A leucine in a strand of the U6 snRNA-associated Sm-like protein LSm5 offers a binder two things at once: a backbone to hydrogen-bond with and a hydrophobic side chain to lean against. LSm5 is the target here, and the binder is a nanobody.

Target sequence: MSSTILPLELIDRCIGSRIWVIMKTGREFTGKLLGFDDYVNMVLEDVTEFETTAEGQKVTNLKQTLLNGNQICMLVPGGNGPDP

Starting nanobody: ELQLVESGGGLVQAGGSLTVSCAASGFTFSTYLMGWSRQAPGKERELVAGILDDGGADYADTVKGRFTISRDNAKNTLYLQMNSLKPEDTAMYYCARLVFNVRRYGLQPMYWGQGTQVTVSG

Folding the sequences together gives this model.
Amino acid sequence: MSSTILPLELIDRCIGSRIWVIMKTGREFTGKLLGFDDYVNMVLEDVTEFETTAEGQKVTNLKQTLLNGNQICMLVPGGNGPDP
Amino acid sequence: ELQLVESGGGLVQAGGSLTVSCAASGFTFSTYLMGWSRQAPGKERELVAGILDDGGADYADTVKGRFTISRDNAKNTLYLQMNSLKPEDTAMYYCARLVFNVRRYGLQPMYWGQGTQVTVSG
């Protein structure tokens, strides 16, 4: 967007803070953003992973994860994850 | 239930000022990136301002210097102060909870309210 808010600067401000990440596959993650690179590869800590299945929402906790930027669809700075 | 309720719109003369506000409920307002979009008749919806949880703000070039976004996290309220209004600012103004769309490399509304109409007459 040529007259837009600078999104990467906004994401950079999220380093050290929680972020909600929605993947192209529909998997979702919340965690503390430790860092990201120019390809939006991200390292999160204190992570919760949400997977929607036919039987409902599956929740998995991880100490740390690396998210591949080419699999990321949406970022929600400060987000708490999907509603229960 | 997530709700965003805009208010404060109305008719204003060119060169005038107006503040619109948004009451948020059903989520932890204080942690989310929020913003204002507008839609003028016959035009696509345009994000005009965004604000971080700590008050850091950014603006579209079309409104920079004239509009000020702010938030009161204690009251779960988002504001847009609009100064030096022009007829081109006539639009329905929507409060929005924003996400970053990595594919389009930009911010976009994910949830929005019913809107409040701002009409600027010359």

That leucine is target L75. In the starting design, binder F100 and V102 in CDR3 pair their backbones with target L75 and C73. CDR1 meets the target's G78 to N80 loop, while CDR2 reaches its I5 and R13. Numbering runs sequentially along each chain, without an antibody scheme. Every structure and effect on binding described here comes from computation, not experiment.

## Trial 1: Position 107

Q: Binder L107 in CDR3 only grazes target I5 and L10. What does L107->W do?

A: It comes out far ahead of the start in the prediction and becomes the running best. W107 rests against target L10 in a helix and P77 in a strand. The broad indole ring probably fills a space that leucine cannot span.

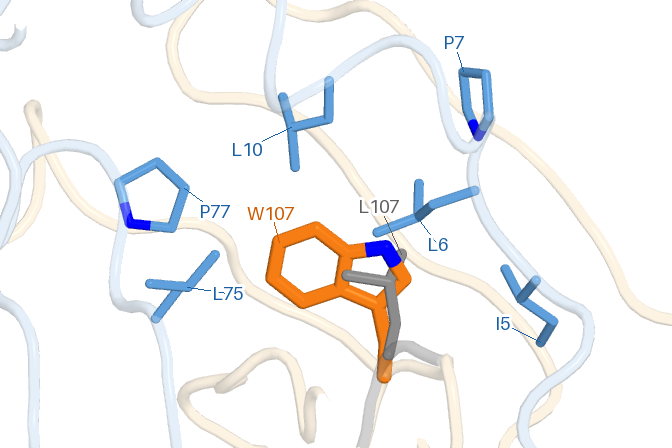
L107->W, with the old side chain in gray, the new one in orange, and target residues including L10 and P77 in blue. The close-ups each come from a single predicted structure, whose polar contacts are dashed; the text counts only contacts that most of the models share.

## Trial 2: Positions 27, 32 and 97

Q: In CDR1, F27 skims target D83, while Y32 lies against target V76 and G79 and hydrogen-bonds to the N80 backbone. CDR3's R97 forms a salt bridge with D83. How do F27->W, Y32->T and R97->N fare?

A: Together they come out behind in the prediction and are dropped. W27 reaches target W20, V76 and G79, but T32 and N97 keep only faint contact. The added packing seems not to repay the lost tyrosine contacts and salt bridge.

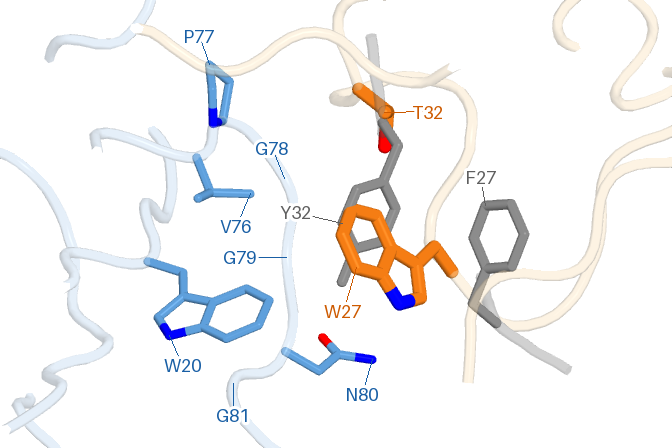
Y32->T and F27->W beside target W20, V76, G79 and N80.

## Trial 3: Positions 99 and 102

Q: In CDR3, V99 touches target M74 and V76, and V102 sits among target I72, C73 and L75. What follows from V99->I and V102->I?

A: The prediction puts the pair far behind, so both valines stay. I99 has the same partners, while I102 keeps its backbone bond to target C73 but stops packing against it. Extra bulk may crowd the strand, though these small contact changes hardly explain so large a drop.

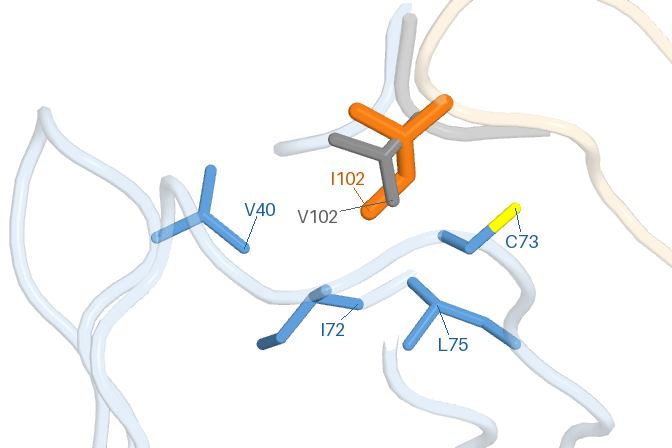
V102->I among target V40, I72, C73 and L75.

## Trial 4: Positions 100 and 106

Q: In the running best, CDR3's F100 presses against target I11 and L75, and G106 has no stable partner. What about F100->I with G106->S?

A: This variant comes out behind in the prediction and is set aside. I100 retains the backbone bond to target L75, but its side chain now meets P7, L10 and P77, and binder S106 brushes P7. The nanobody shifts, and its W107 leaves target P77. Losing the phenyl ring may unsettle this hydrophobic cluster.

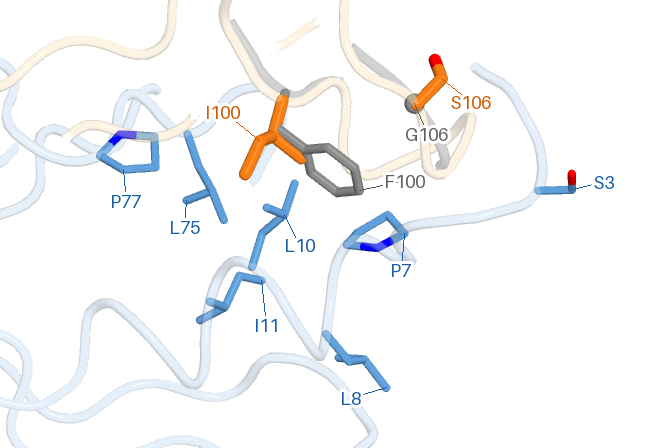
F100->I and G106->S near target P7, L10, I11, L75 and P77.

## Trial 5: Positions 53, 105 and 106

Q: CDR3's Y105 lightly touches target L8, while G106 and CDR2's D53 make no lasting contact. How do D53->S, Y105->R and G106->S compare?

A: They come out ahead in the prediction, and all three join the running best. R105 hydrogen-bonds to the backbone of target D38, while neither serine engages the target. Arginine's long reach to that loop is a plausible cause, but no trial isolates it.

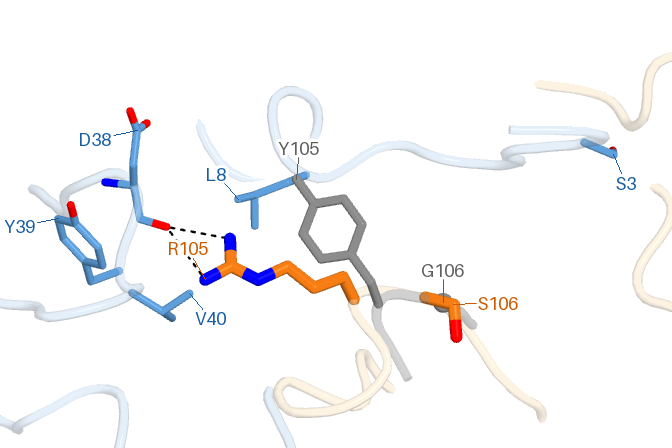
Y105->R and G106->S with target L8, D38, Y39 and V40.

## Trial 6: Position 59

Q: Binder Y59 in CDR2 makes glancing contact with target I5. Does Y59->V matter?

A: The two designs come out about level in the prediction, and Y59 stays. Valine touches target I5 just as lightly, suggesting that this side chain contributes little.

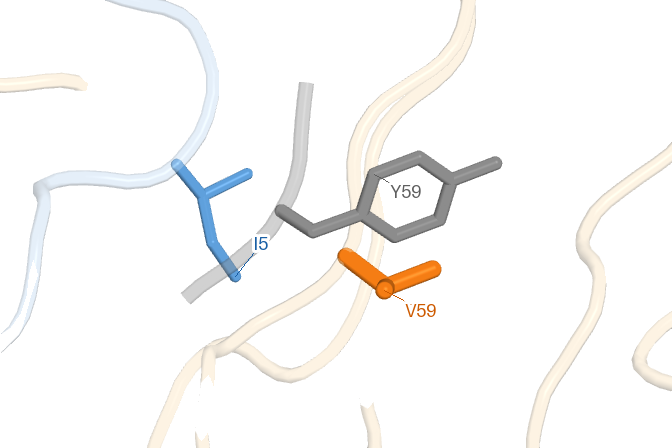
Y59->V next to target I5.

## Trial 7: Positions 50 and 99

Q: CDR2's G50 scarcely reaches target I5 and L6, while CDR3's V99 leans on target M74 and V76. What happens with G50->V and V99->G?

A: The pair comes out ahead in the prediction and is carried forward. V50 packs against target I5, and G99 only skims the strand. Binder L33, F100 and Q108 gain contacts with target P77, P7 and M74 respectively, while binder D58 and W107 release target L6. Adding bulk in one place and removing it in another may let the loops settle better.

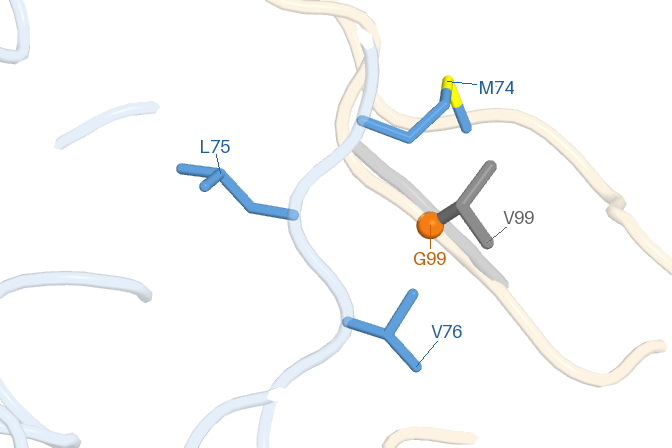
V99->G alongside target M74, L75 and V76.

## Trial 8: Position 54

Q: Binder D54 in CDR2 forms a salt bridge with R13 on the target's helix. What does the charge reversal D54->K do?

A: The prediction is essentially unchanged, and D54 remains. K54 has no steady partner. The bridge may be worth little, as is common when water competes for the charges.

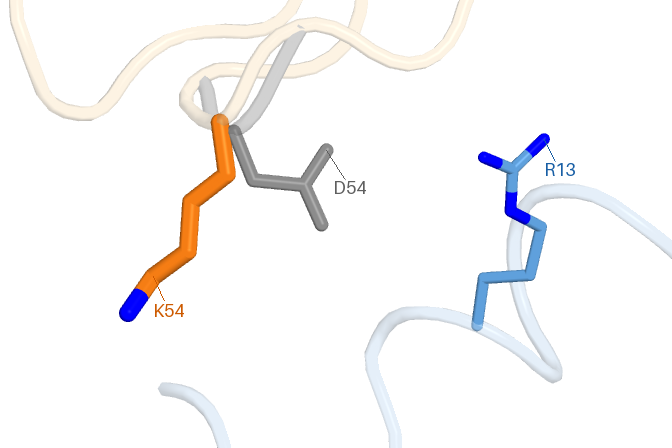
D54->K beside target R13.

## Trial 9: Positions 31, 32 and 56

Q: CDR1's T31 and Y32 hydrogen-bond to the backbones of target G78 and N80, and Y32 also covers target W20, V76 and G79. CDR2's G56 grazes target R13. How do T31->H, Y32->R and G56->A fare?

A: They come out far behind in the prediction, and none is kept. H31 and R32 still touch the target's glycine-rich loop, and A56 meets its R13. However, both backbone bonds vanish, as do the contacts of position 32 with target W20 and V76 and a bond from binder Y111 to target D83. The CDR1 losses are the likeliest cause.

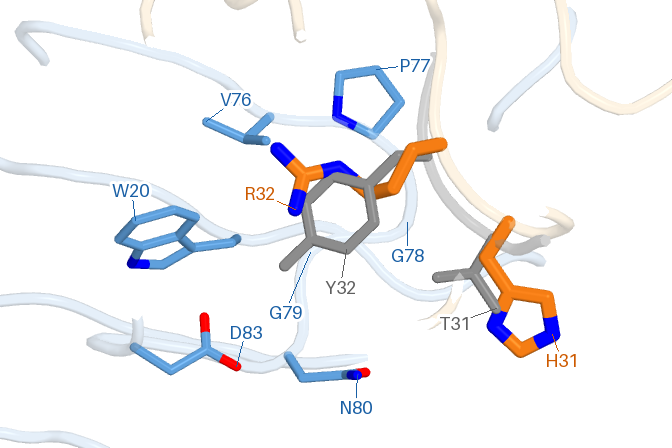
Y32->R and T31->H with target W20, V76, G78, G79 and N80.

## Trial 10: Positions 99 and 100

Q: Binder G99 skims the target strand, while F100 contacts target P7, I11 and L75 and pairs with the L75 backbone. What comes of G99->A and F100->P?

A: In the prediction this variant falls far behind and is discarded. It has no reliable modelled placement, so new contacts cannot be assigned. Proline lacks both an aromatic ring and a backbone NH, which could disrupt packing and strand pairing together, though alanine may contribute too.

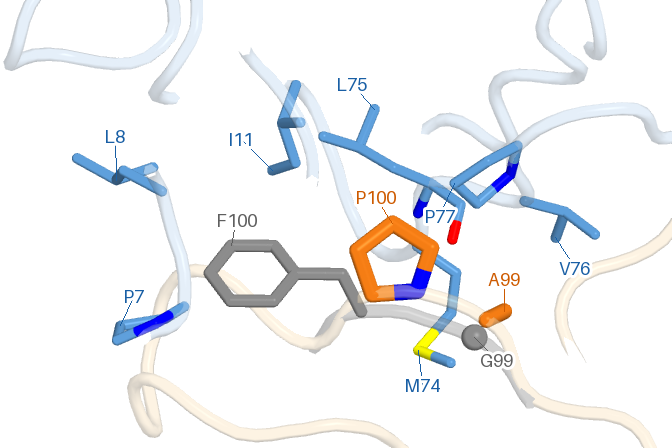
F100->P and G99->A, laid onto the earlier design's pose, near target P7, I11, M74 and L75.

## Trial 11: Position 52

Q: Binder L52 in CDR2 rests on target L10 and R13. How does L52->Y compare?

A: Tyrosine comes out behind in the prediction, so leucine stays. Y52 touches the same two helix residues, and the contacts leave the difference unexplained.

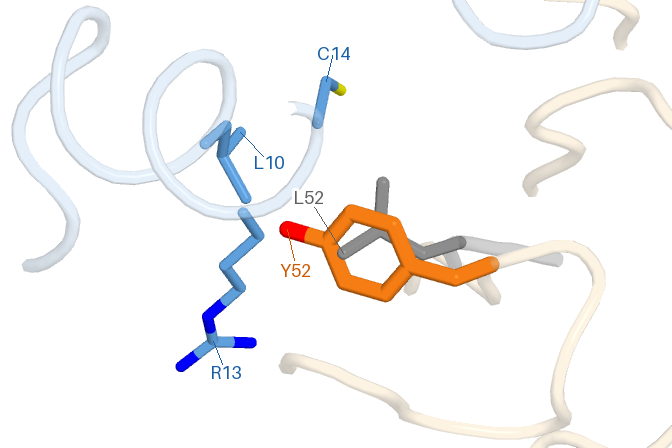
L52->Y by target L10, R13 and C14.

## Trial 12: Position 28

Q: In the running best, CDR1's T28 only brushes target N80. What does T28->Q change?

A: The prediction has them roughly even, and T28 is retained. The longer glutamine also just brushes N80, so extra reach appears to add nothing.

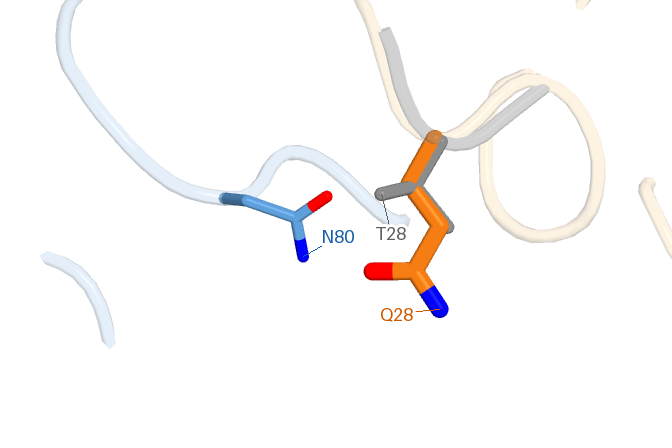
T28->Q near target N80.

## Trial 13: Position 58

Q: Binder D58 in CDR2 lies against target I5. What is the effect of D58->S?

A: It comes out neither ahead nor behind in the prediction and is not adopted. S58 makes only faint contact with target I5 and L10, implying that the aspartate's packing matters little.

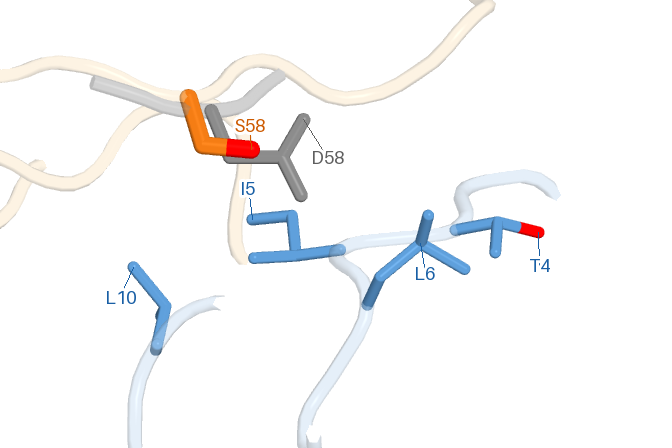
D58->S with target T4, I5, L6 and L10.

## Trial 14: Positions 31 and 58

Q: Binder T31 touches target G78 and bonds to its backbone, while binder D58 meets target I5. What about T31->N with D58->E?

A: The pair comes out behind in the prediction, leaving the running best in place. E58 still meets target I5. N31 still touches target G78 but hydrogen-bonds to N80 instead, which may be a poorer exchange.

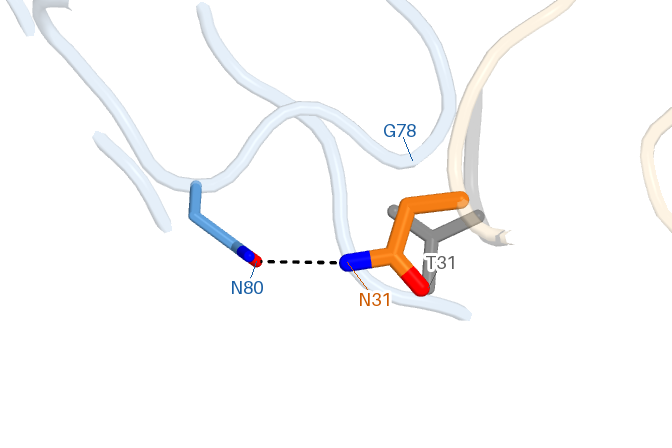
T31->N beside target G78 and N80.

## Trial 15: Positions 101, 105 and 106

Q: In CDR3, N101 contacts target M74, R105 bonds to the target's D38 backbone, and S106 has no regular partner. How do N101->W, R105->V and S106->L fare?

A: The prediction places them behind, and they are dropped. W101 covers target C73 and M74, V105 meets target P7, and L106 grazes target M1. The D38 bond is gone, and binder W107 trades target I11 and P77 for I5. The added hydrophobic contact apparently fails to offset these losses.

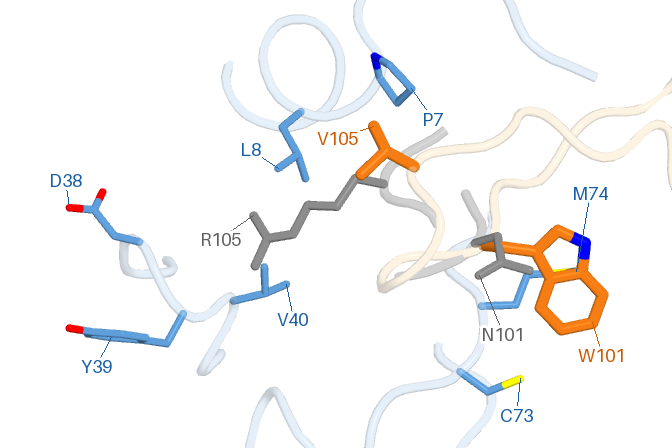
R105->V and N101->W with target P7, D38, C73 and M74.

## Trial 16: Positions 50, 101 and 103

Q: Binder V50 touches target I5, binder N101 touches target M74, and CDR3's R103 holds no steady contact. What follows from V50->G, N101->I and R103->S?

A: This set comes out behind in the prediction and is not kept. I101 stays on target M74 and S103 has no partner, but G50 hardly reaches target I5. Binder L33 moves from target P77 to L6, and binder F100 loses target P7 and I11. This partly reverses the contact changes of trial 7, suggesting that V50 helps seat the loops, though it is never tested alone.

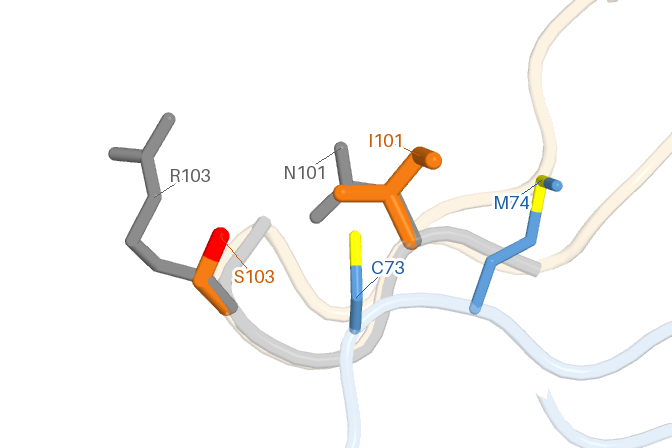
N101->I and R103->S near target C73 and M74.

## Trial 17: Positions 97, 101 and 107

Q: In CDR3, R97 pairs with target D83, N101 touches target M74, and W107 nestles among target P7, L10, I11 and P77. What do R97->S, N101->D and W107->Y do?

A: They come out far behind in the prediction, so the running best stands. S97 loses the salt bridge, D101 stays on target M74, and Y107 moves to target M1, S2 and S3. The nanobody shifts, losing CDR1 contacts with target G78 and V76. Removing two anchors at once probably lets it slide.

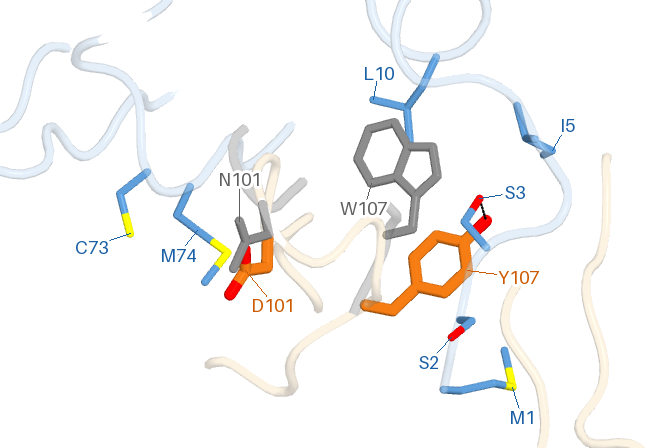
W107->Y and N101->D with target M1, S2, S3, L10 and M74.

## What the target wants

The best design overall is the one from trial 7, which comes out far ahead of the start in the prediction and has a confidently modelled interface. It carries G50->V, D53->S, V99->G, Y105->R, G106->S and L107->W.

Final nanobody: ELQLVESGGGLVQAGGSLTVSCAASGFTFSTYLMGWSRQAPGKERELVAVILSDGGADYADTVKGRFTISRDNAKNTLYLQMNSLKPEDTAMYYCARLGFNVRRRSWQPMYWGQGTQVTVSG

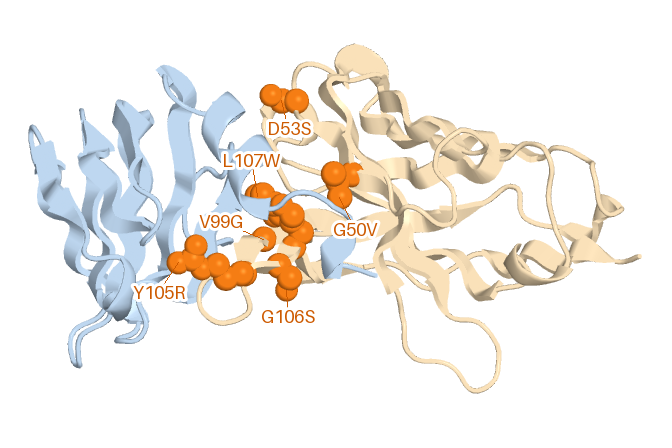
The whole final complex, with the target in pale blue, the binder in pale orange, and side chains that differ from the start as orange spheres.

The predictions favor a CDR3 that pairs with the target strand at C73 and L75 and covers the neighboring hydrophobic surface with aromatic rings. Tryptophan at binder position 107, against target P7, L10, I11 and P77, has the clearest support. Evidence from combined mutations also favors binder F100 and V102 along the strand, V50 together with G99, and R105 reaching the target's D38 backbone.

Around that core, the predictions favor keeping binder T31 and Y32 for their hydrogen bonds to the backbone of the target's glycine-rich loop, R97 opposite target D83, and leucine over tyrosine at 52. Binder positions 28, 54, 58 and 59 each tolerate the single mutation tried. The changes to avoid, judging from grouped mutations, are proline or isoleucine at 100, added bulk at 99 and 102 together, and new packing gained at the cost of hydrogen bonds to the target's backbone.